# A nanobody against a Burkholderia LprI-domain protein

The target is the lysozyme inhibitor LprI N-terminal domain-containing protein from Burkholderia ambifaria.

Target sequence: MAALVFIIFNHWQVFAASISDDAFERCLARTQKDRLSCESDCGLILQGCYEEGISEATEKSDVLQSKIASKSGGACSTLASVYIEDAKVMERDISRRAALLPGWVASELSLNFARQRLSNLRAIEKSCRQLK

Starting nanobody: QVQLVESGGRLVQTGGSLRLSCAASGDIFSILDMGWFRQAPGKEREFVAAISLESGTTYYADSVAGRFTISRDNAKNTVALQMNSLKPEDTAIYYCAAFVVDVSGSATVYWGQGTQVTVSS

Computed backbone of the complex, before any changes:
């Protein structure tokens, strides 16, 4: 229990295989040699990894939201939809503010937002399955 | 304004062992990866080993796999290369490299000045 909680807060690296082995982490592993050999515009390699991670998490969330809509009662389908819409509103506001900061804060937050949406949809789907 | 300083290169006999160290200092926001390259006289620089400072994931060139081990000390922004079963073919200048995000948000590779490793017959 304590070790799992510590890992989650520390780096998000030892979640279930879908999180610790997601497209962002796979891209970082795949491009490690290329990043160290890079001569110019090296941030583009890192940016590509953020984009892969965000895209994968978002696609998985879309699939899961559709599953909830097709297999759960109206209240659960509404909960998932309302959660996603409210999350996106908050995320857009924060992302605008983060874009004013130097470094990779905006990219890091966008990835974490996409990961969190997927995680919360999984919790909703699990809980809604148990209501049958 | 990031500096990488290698140390530990020297003359050793075939079959011997040697440990190289590299420390990063300066205006660093974060370091994602550190690694080692080498260049023998008359040859192009070649990759040796890398480690992620975030995850600890390692990657080795085929020519050194099983003989060399890269390790990290994140508290000191330091990596080490343990080289065992050294061969004359390992003779080279060994360069440390780091993929660094600086405080301006740029991602850039920094290089050390190199440390000479010589393996005699």
């Amino acid at each position: 229990m304590a070790a799992l909680v510590f890992i989650i807060f520390n780096h998000w690296q030892v979640f279930a295989a879908s999180i610790s082995d997601d497209a962002f982490e796979r891209c970082l592993a795949r491009t490690q040699k290329d990043r160290l050999s890079c001569e110019s515009d090296c941030g583009l390699i890192l940016q590509g990894c953020y984009e892969e991670g965000i895209s994968e998490a978002t696609e998985k969330s879309d699939v899961l939201q559709s599953k909830i809509a097709s297999k759960s009662g109206g209240a659960c389908s509404t909960l998932a939809s309302v959660y996603i819409e409210d999350a996106k509103v908050m995320e857009r506001d924060i992302s605008r503010r983060a874009a004013l900061l130097p470094g990779w804060v905006a990219s890091e937050l966008s990835l974490n937002f996409a990961r969190q949406r997927l995680s919360n949809l999984r919790a909703i789907e699990k809980s809604c399955r148990q209501l049958k | 304004q990031v500096q990488l300083v290698e140390s530990g290169g020297r003359l050793v006999q075939t079959g011997g062992s040697l440990r190289l160290s590299c420390a990063a200092s300066g205006d660093i926001f974060s370091i994602l990866d550190m690694g080692w390259f080498r260049q023998a006289p008359g040859k192009e620089r070649e990759f040796v080993a890398a480690i992620s400072l975030e995850s600890g994931t390692t990657y080795y060139a085929d020519s050194v796999a099983g003989r060399f081990t890269i390790s990290r000390d994140n508290a000191k922004n330091t990596v080490a290369l343990q080289m065992n079963s050294l061969k004359p073919e390992d003779t080279a200048i060994y360069y440390c490299a780091a993929f660094v995000v600086d405080v301006s948000g740029s991602a850039t590779v920094y290089w050390g000045q190199g440390t000479q490793v010589t393996v005699s017959s």

All structures and outcomes here are computed predictions, not measurements.

## The CDRs along the target's helices

Step 1 is A107F (numbered sequentially along the chain), and computed binding goes down sharply. The binder's A107, in CDR3, only grazes target C42 and G43, and the mutant cannot be placed reliably on the target. Light contact may not mean there is room for a ring.

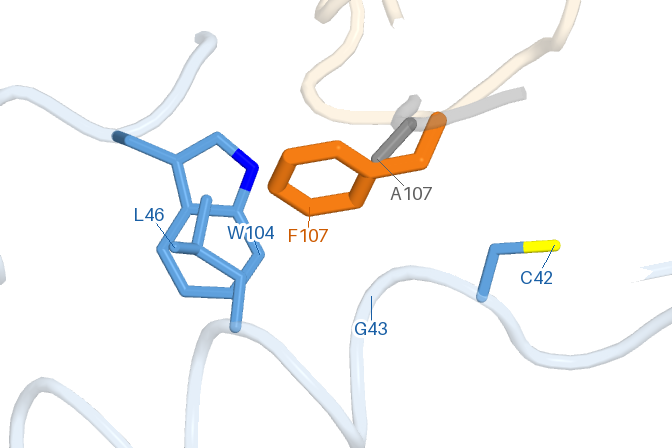
A107F near target C42, G43, L46 and W104, with the old side chain gray, the new one orange and target residues blue. Each close-up shows one of several predicted models, with close polar atoms joined by dashes; only those that persist from model to model count as bonds in the text.

Step 2, D33W, scores far below the reference, the best design so far. In CDR1, D33 forms a salt bridge with target R35, hydrogen-bonds to Q32 and rests against L36. Tryptophan removes the charge and adds bulk, which probably explains why no convincing complex emerges.

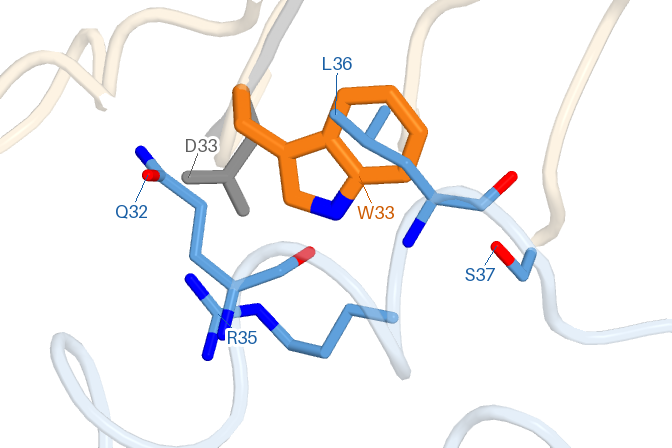
D33W, overlaid on the reference pose, with target Q32, R35 and L36.

Step 3, I51N in CDR2, gives a poorer predicted binder with an uncertain pose. I51 hardly reaches target Q32, so its contacts explain little. This side chain usually faces a nanobody's core, where a polar amide could be unwelcome.

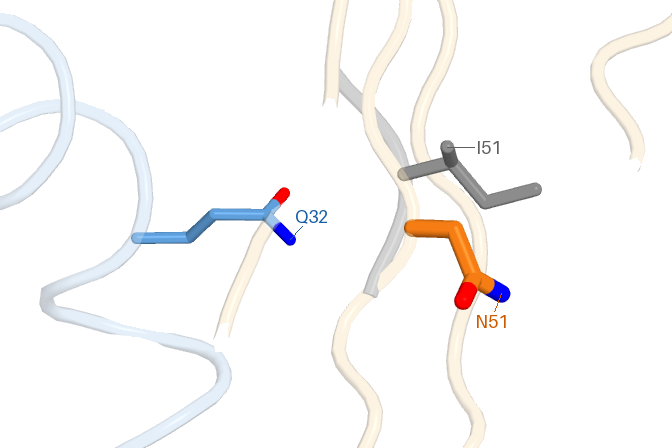
I51N beside target Q32.

With F99W in step 4, predicted binding is much weaker. F99, in CDR3, lies against target R35 and C42, whereas the mutant finds no dependable pose. The broader indole may not fit between them.

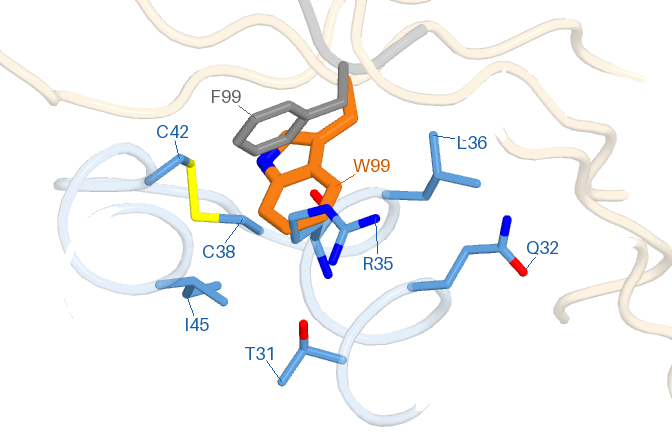
F99W, overlaid on the reference pose, with target R35, L36 and C42.

Step 5, I51F+A107I, is computed to be strongly unfavorable. Two residues at the fringe of the contact, near target Q32 and C42/G43 respectively, both grow, and the binding mode becomes uncertain. Either could be responsible.

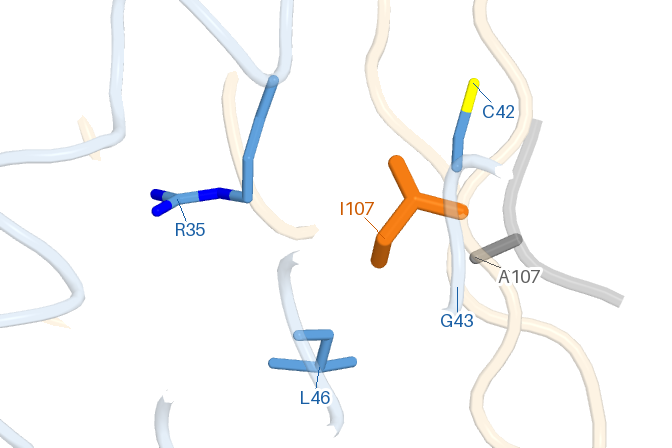
A107I, overlaid on the reference pose, with target C42, G43 and L46.

Step 6, A107Y, scores far below the reference. Alanine's light touch on target C42 and G43 again gives way to an unreliable pose, suggesting that size is the difficulty and a hydroxyl does not relieve it.

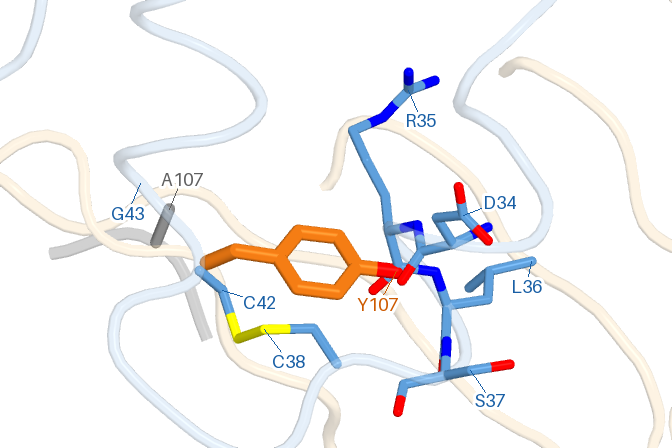
A107Y, overlaid on the reference pose, with target C38, C42 and G43.

In step 7, D33Y, computed binding falls steeply. Tyrosine can hydrogen-bond, but it cannot replace the salt bridge to target R35, and no trustworthy pose results. Both aromatic replacements point toward a compact acid here.

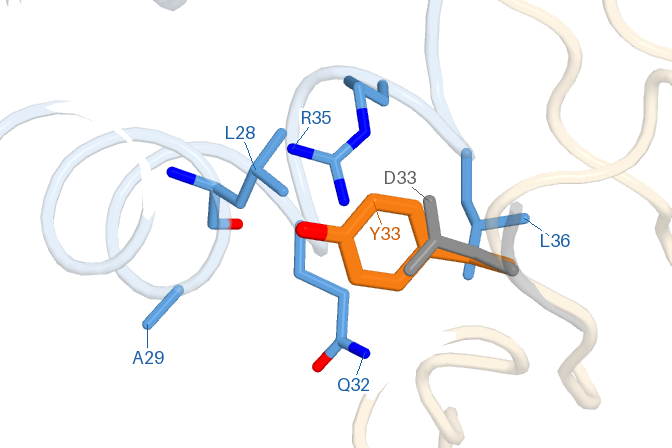
D33Y, overlaid on the reference pose, with target Q32, R35 and L36.

## The CDR2 flank and the CDR3 loop

Step 8 is Y59Q, and predicted binding is stronger. The CDR2 tyrosine leaned on target K33, while glutamine hydrogen-bonds to Q32 and the backbone of A29. A flexible amide apparently suits this polar stretch of helix better than a ring. This design becomes the reference.

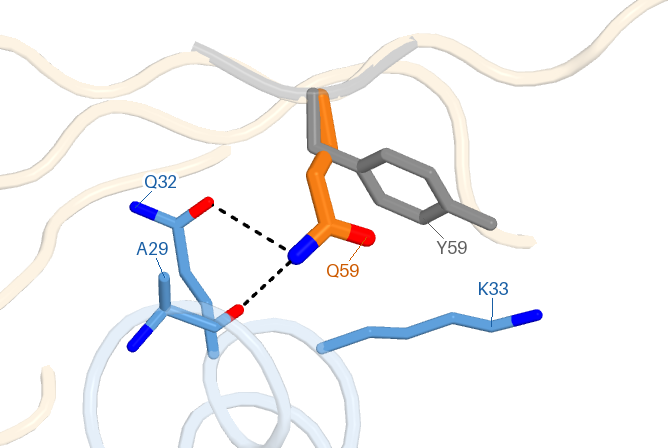
Y59Q with target A29, Q32 and K33, the old binder overlaid on the new pose.

Step 9, G105N+A107Y in CDR3, is a much poorer predicted binder. Y107 does pack against target C42, G43 and L46, but the pose shifts, and N105 loses glycine's backbone hydrogen bond to target W104. The mutations are not separable, though the tyrosine may fit only by displacing the binder.

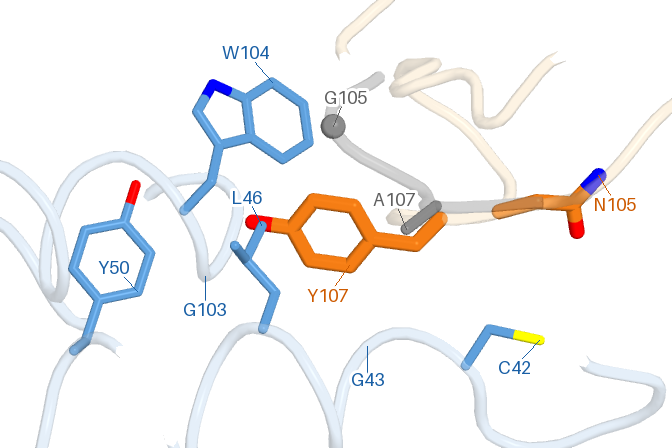
G105N+A107Y with target C42, G43, L46 and W104.

With E54L+Q59Y in step 10, computed binding goes down. In CDR2, E54 had no stable partner, and leucine now reaches target F15. Meanwhile Y59 gives up glutamine's hydrogen bonds and merely brushes target Q32 and K33. Given step 8, the reversion probably contributes, and leucine's own effect is unknown.

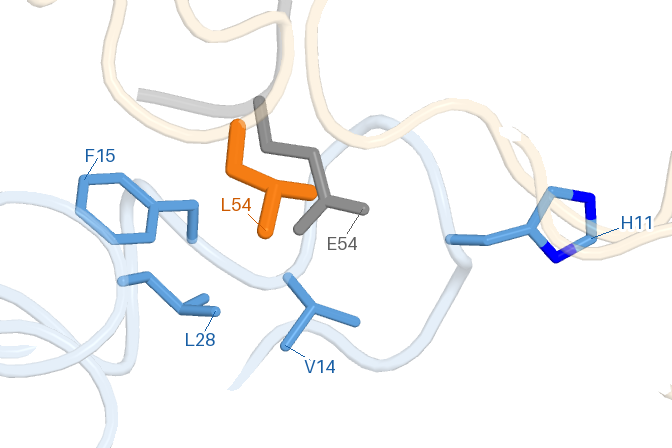
E54L near target V14, F15 and L28.

Step 11, F99Y, is computed to be favorable and is carried forward. The ring still packs on target R35 and C42, and the added hydroxyl allows a hydrogen bond to the C42 backbone. Unlike tryptophan, tyrosine keeps the ring's width, which likely lets it fit.

Elsewhere, binder V103 makes a main-chain hydrogen bond with target G103, S106 replaces G105 in bonding to target W104, and A107 settles against C42. Binder Q59 loses its bond to Q32 in this model.

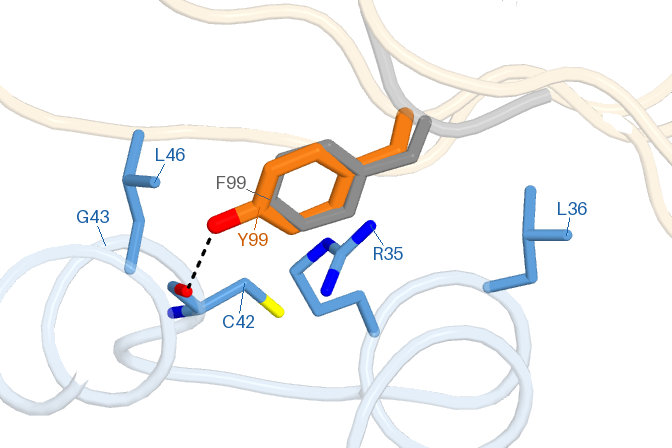
F99Y with target R35, C42 and L46.

Step 12, V101L+S106G in CDR3, scores above the reference and replaces it. Valine packed on target W104, and the longer leucine also reaches L46, plausibly filling this hydrophobic patch better. G106 keeps serine's backbone hydrogen bond to W104. Binder F29 and L32 gain packing on target G103 and R35 respectively, while A107 eases off C42. Neither mutation can be credited alone.

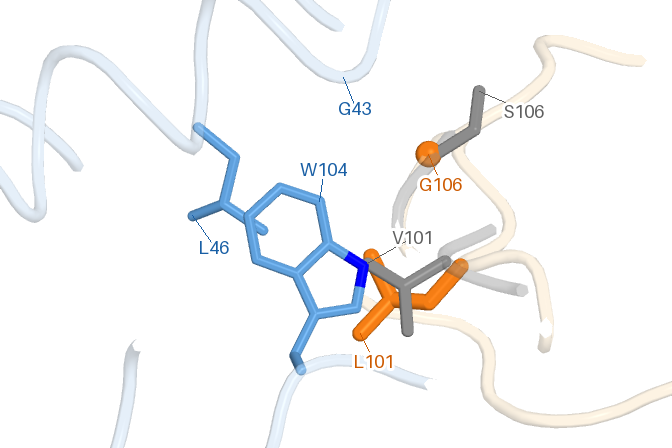
V101L+S106G with target G43, L46 and W104.

Step 13, Q59Y+G106I, makes predicted binding far weaker. Glutamine, which in this reference again bonds to both target A29 and Q32, gives way to tyrosine lying on K33. I106 has no lasting contact, and the bond to target W104 passes back to G105. Binder A107 regains C42, but F29 and V103 both lose target G103. A branched residue may distort the loop, although the reversion probably costs something too.

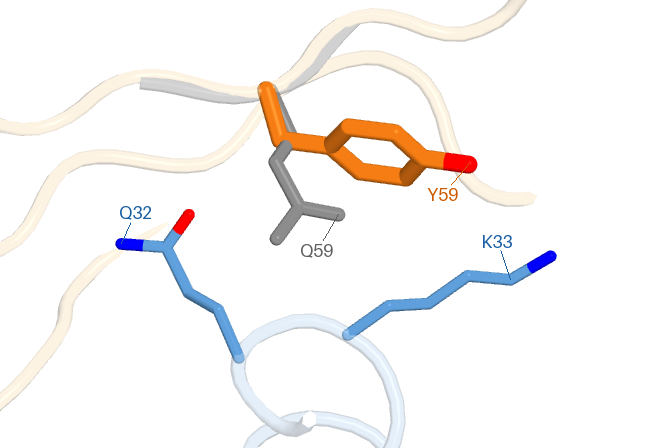
Q59Y with target Q32 and K33, the old binder overlaid on the new pose.

## CDR1 and CDR2 around target Q32

Step 14, S52E, leaves computed binding essentially unchanged, and the reference stays. The CDR2 serine skims target Q32, and glutamate skims L28, Q32 and R35 without forming a salt bridge. Proximity to an arginine seems not to be enough.

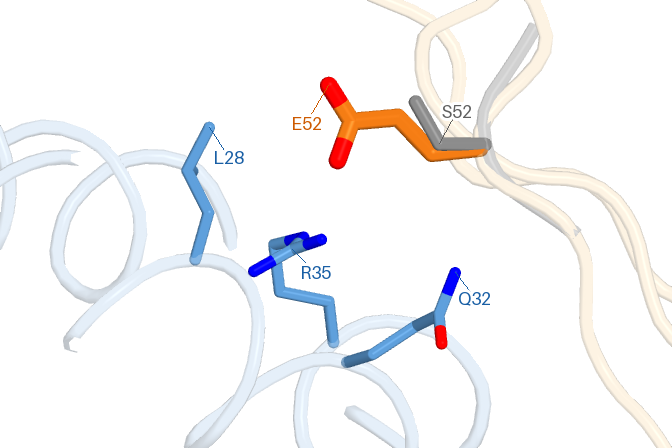
S52E with target L28, Q32 and R35, the old binder overlaid on the new pose.

Step 15, G35T+S52G, is computed to be highly unfavorable. In CDR1, T35 packs on target L36, which glycine barely reached, while G52 loses touch with the target. Binder L32 loses its packing on R35, F37 its packing on S37, and T57 its backbone hydrogen bond to Q32. Threonine may wedge the surfaces apart, or glycine may loosen CDR2.

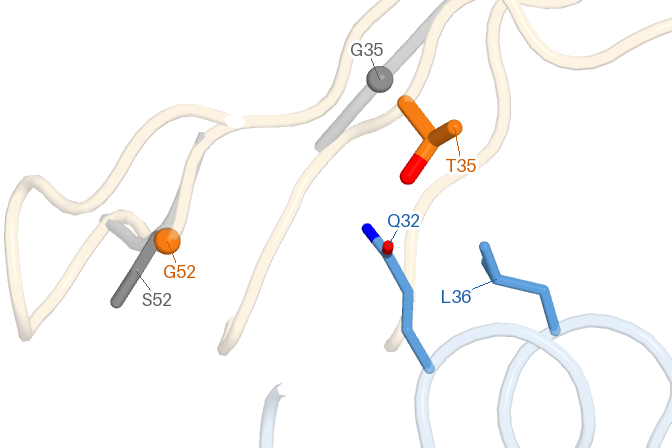
G35T+S52G with target Q32 and L36, the old binder overlaid on the new pose.

Step 16, F29R+S52Q, scores about level with the reference and is not kept. In CDR1, arginine loses phenylalanine's packing on target G103, while Q52 picks up L28. Binder Q59 adds a hydrogen bond to the target K33 backbone, and A107 packs on C42. These gains and losses may cancel.

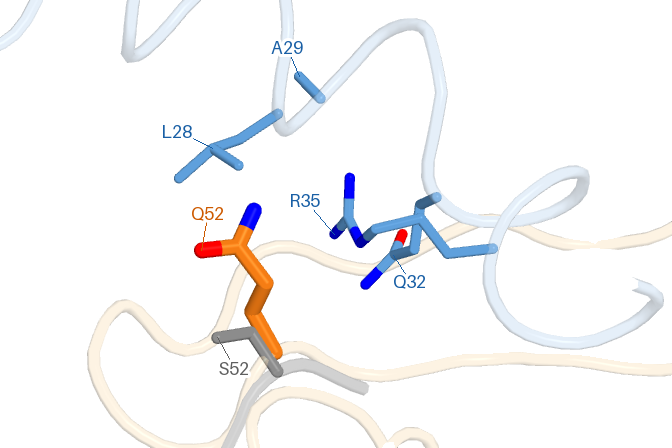
S52Q with target L28, Q32 and R35.

## What the target wants

The best design is that of step 12, carrying Y59Q+F99Y+V101L+S106G. It is a far better predicted binder than the start, with a confidently modelled interface.

Final nanobody: QVQLVESGGRLVQTGGSLRLSCAASGDIFSILDMGWFRQAPGKEREFVAAISLESGTTQYADSVAGRFTISRDNAKNTVALQMNSLKPEDTAIYYCAAYVLDVSGGATVYWGQGTQVTVSS

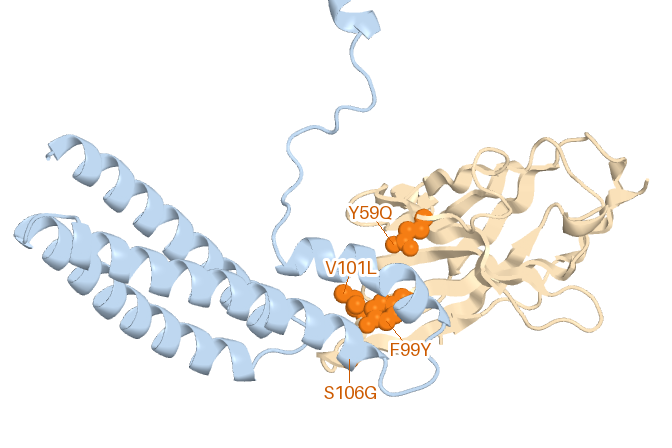
The whole final complex, target pale blue and binder pale orange, with side chains that differ from the start as orange spheres.

On the target's helix from A29 to S37, the predictions favor a compact acid at binder position 33, paired with R35, and glutamine at 59, bonding to A29 and Q32. Binder F37, F47, A50, T57 and V109 supply supporting contacts, though none was varied.

Around target C42, L46 and W104, they favor tyrosine at binder position 99 for packing plus a hydrogen bond, and leucine at 101 together with glycine at 106. CDR3 grips target G103 and W104 partly through its backbone, and small residues at 105 to 107 appear to suit that arrangement.

The predictions argue against aromatics at binder positions 33 and 107, tryptophan at 99, tyrosine at 59 and asparagine at 51. Position 52 accepts longer polar residues without evident gain. Enlarging glycines 35, 105 or 106 looks risky, though each was enlarged in a poorer design only alongside another mutation.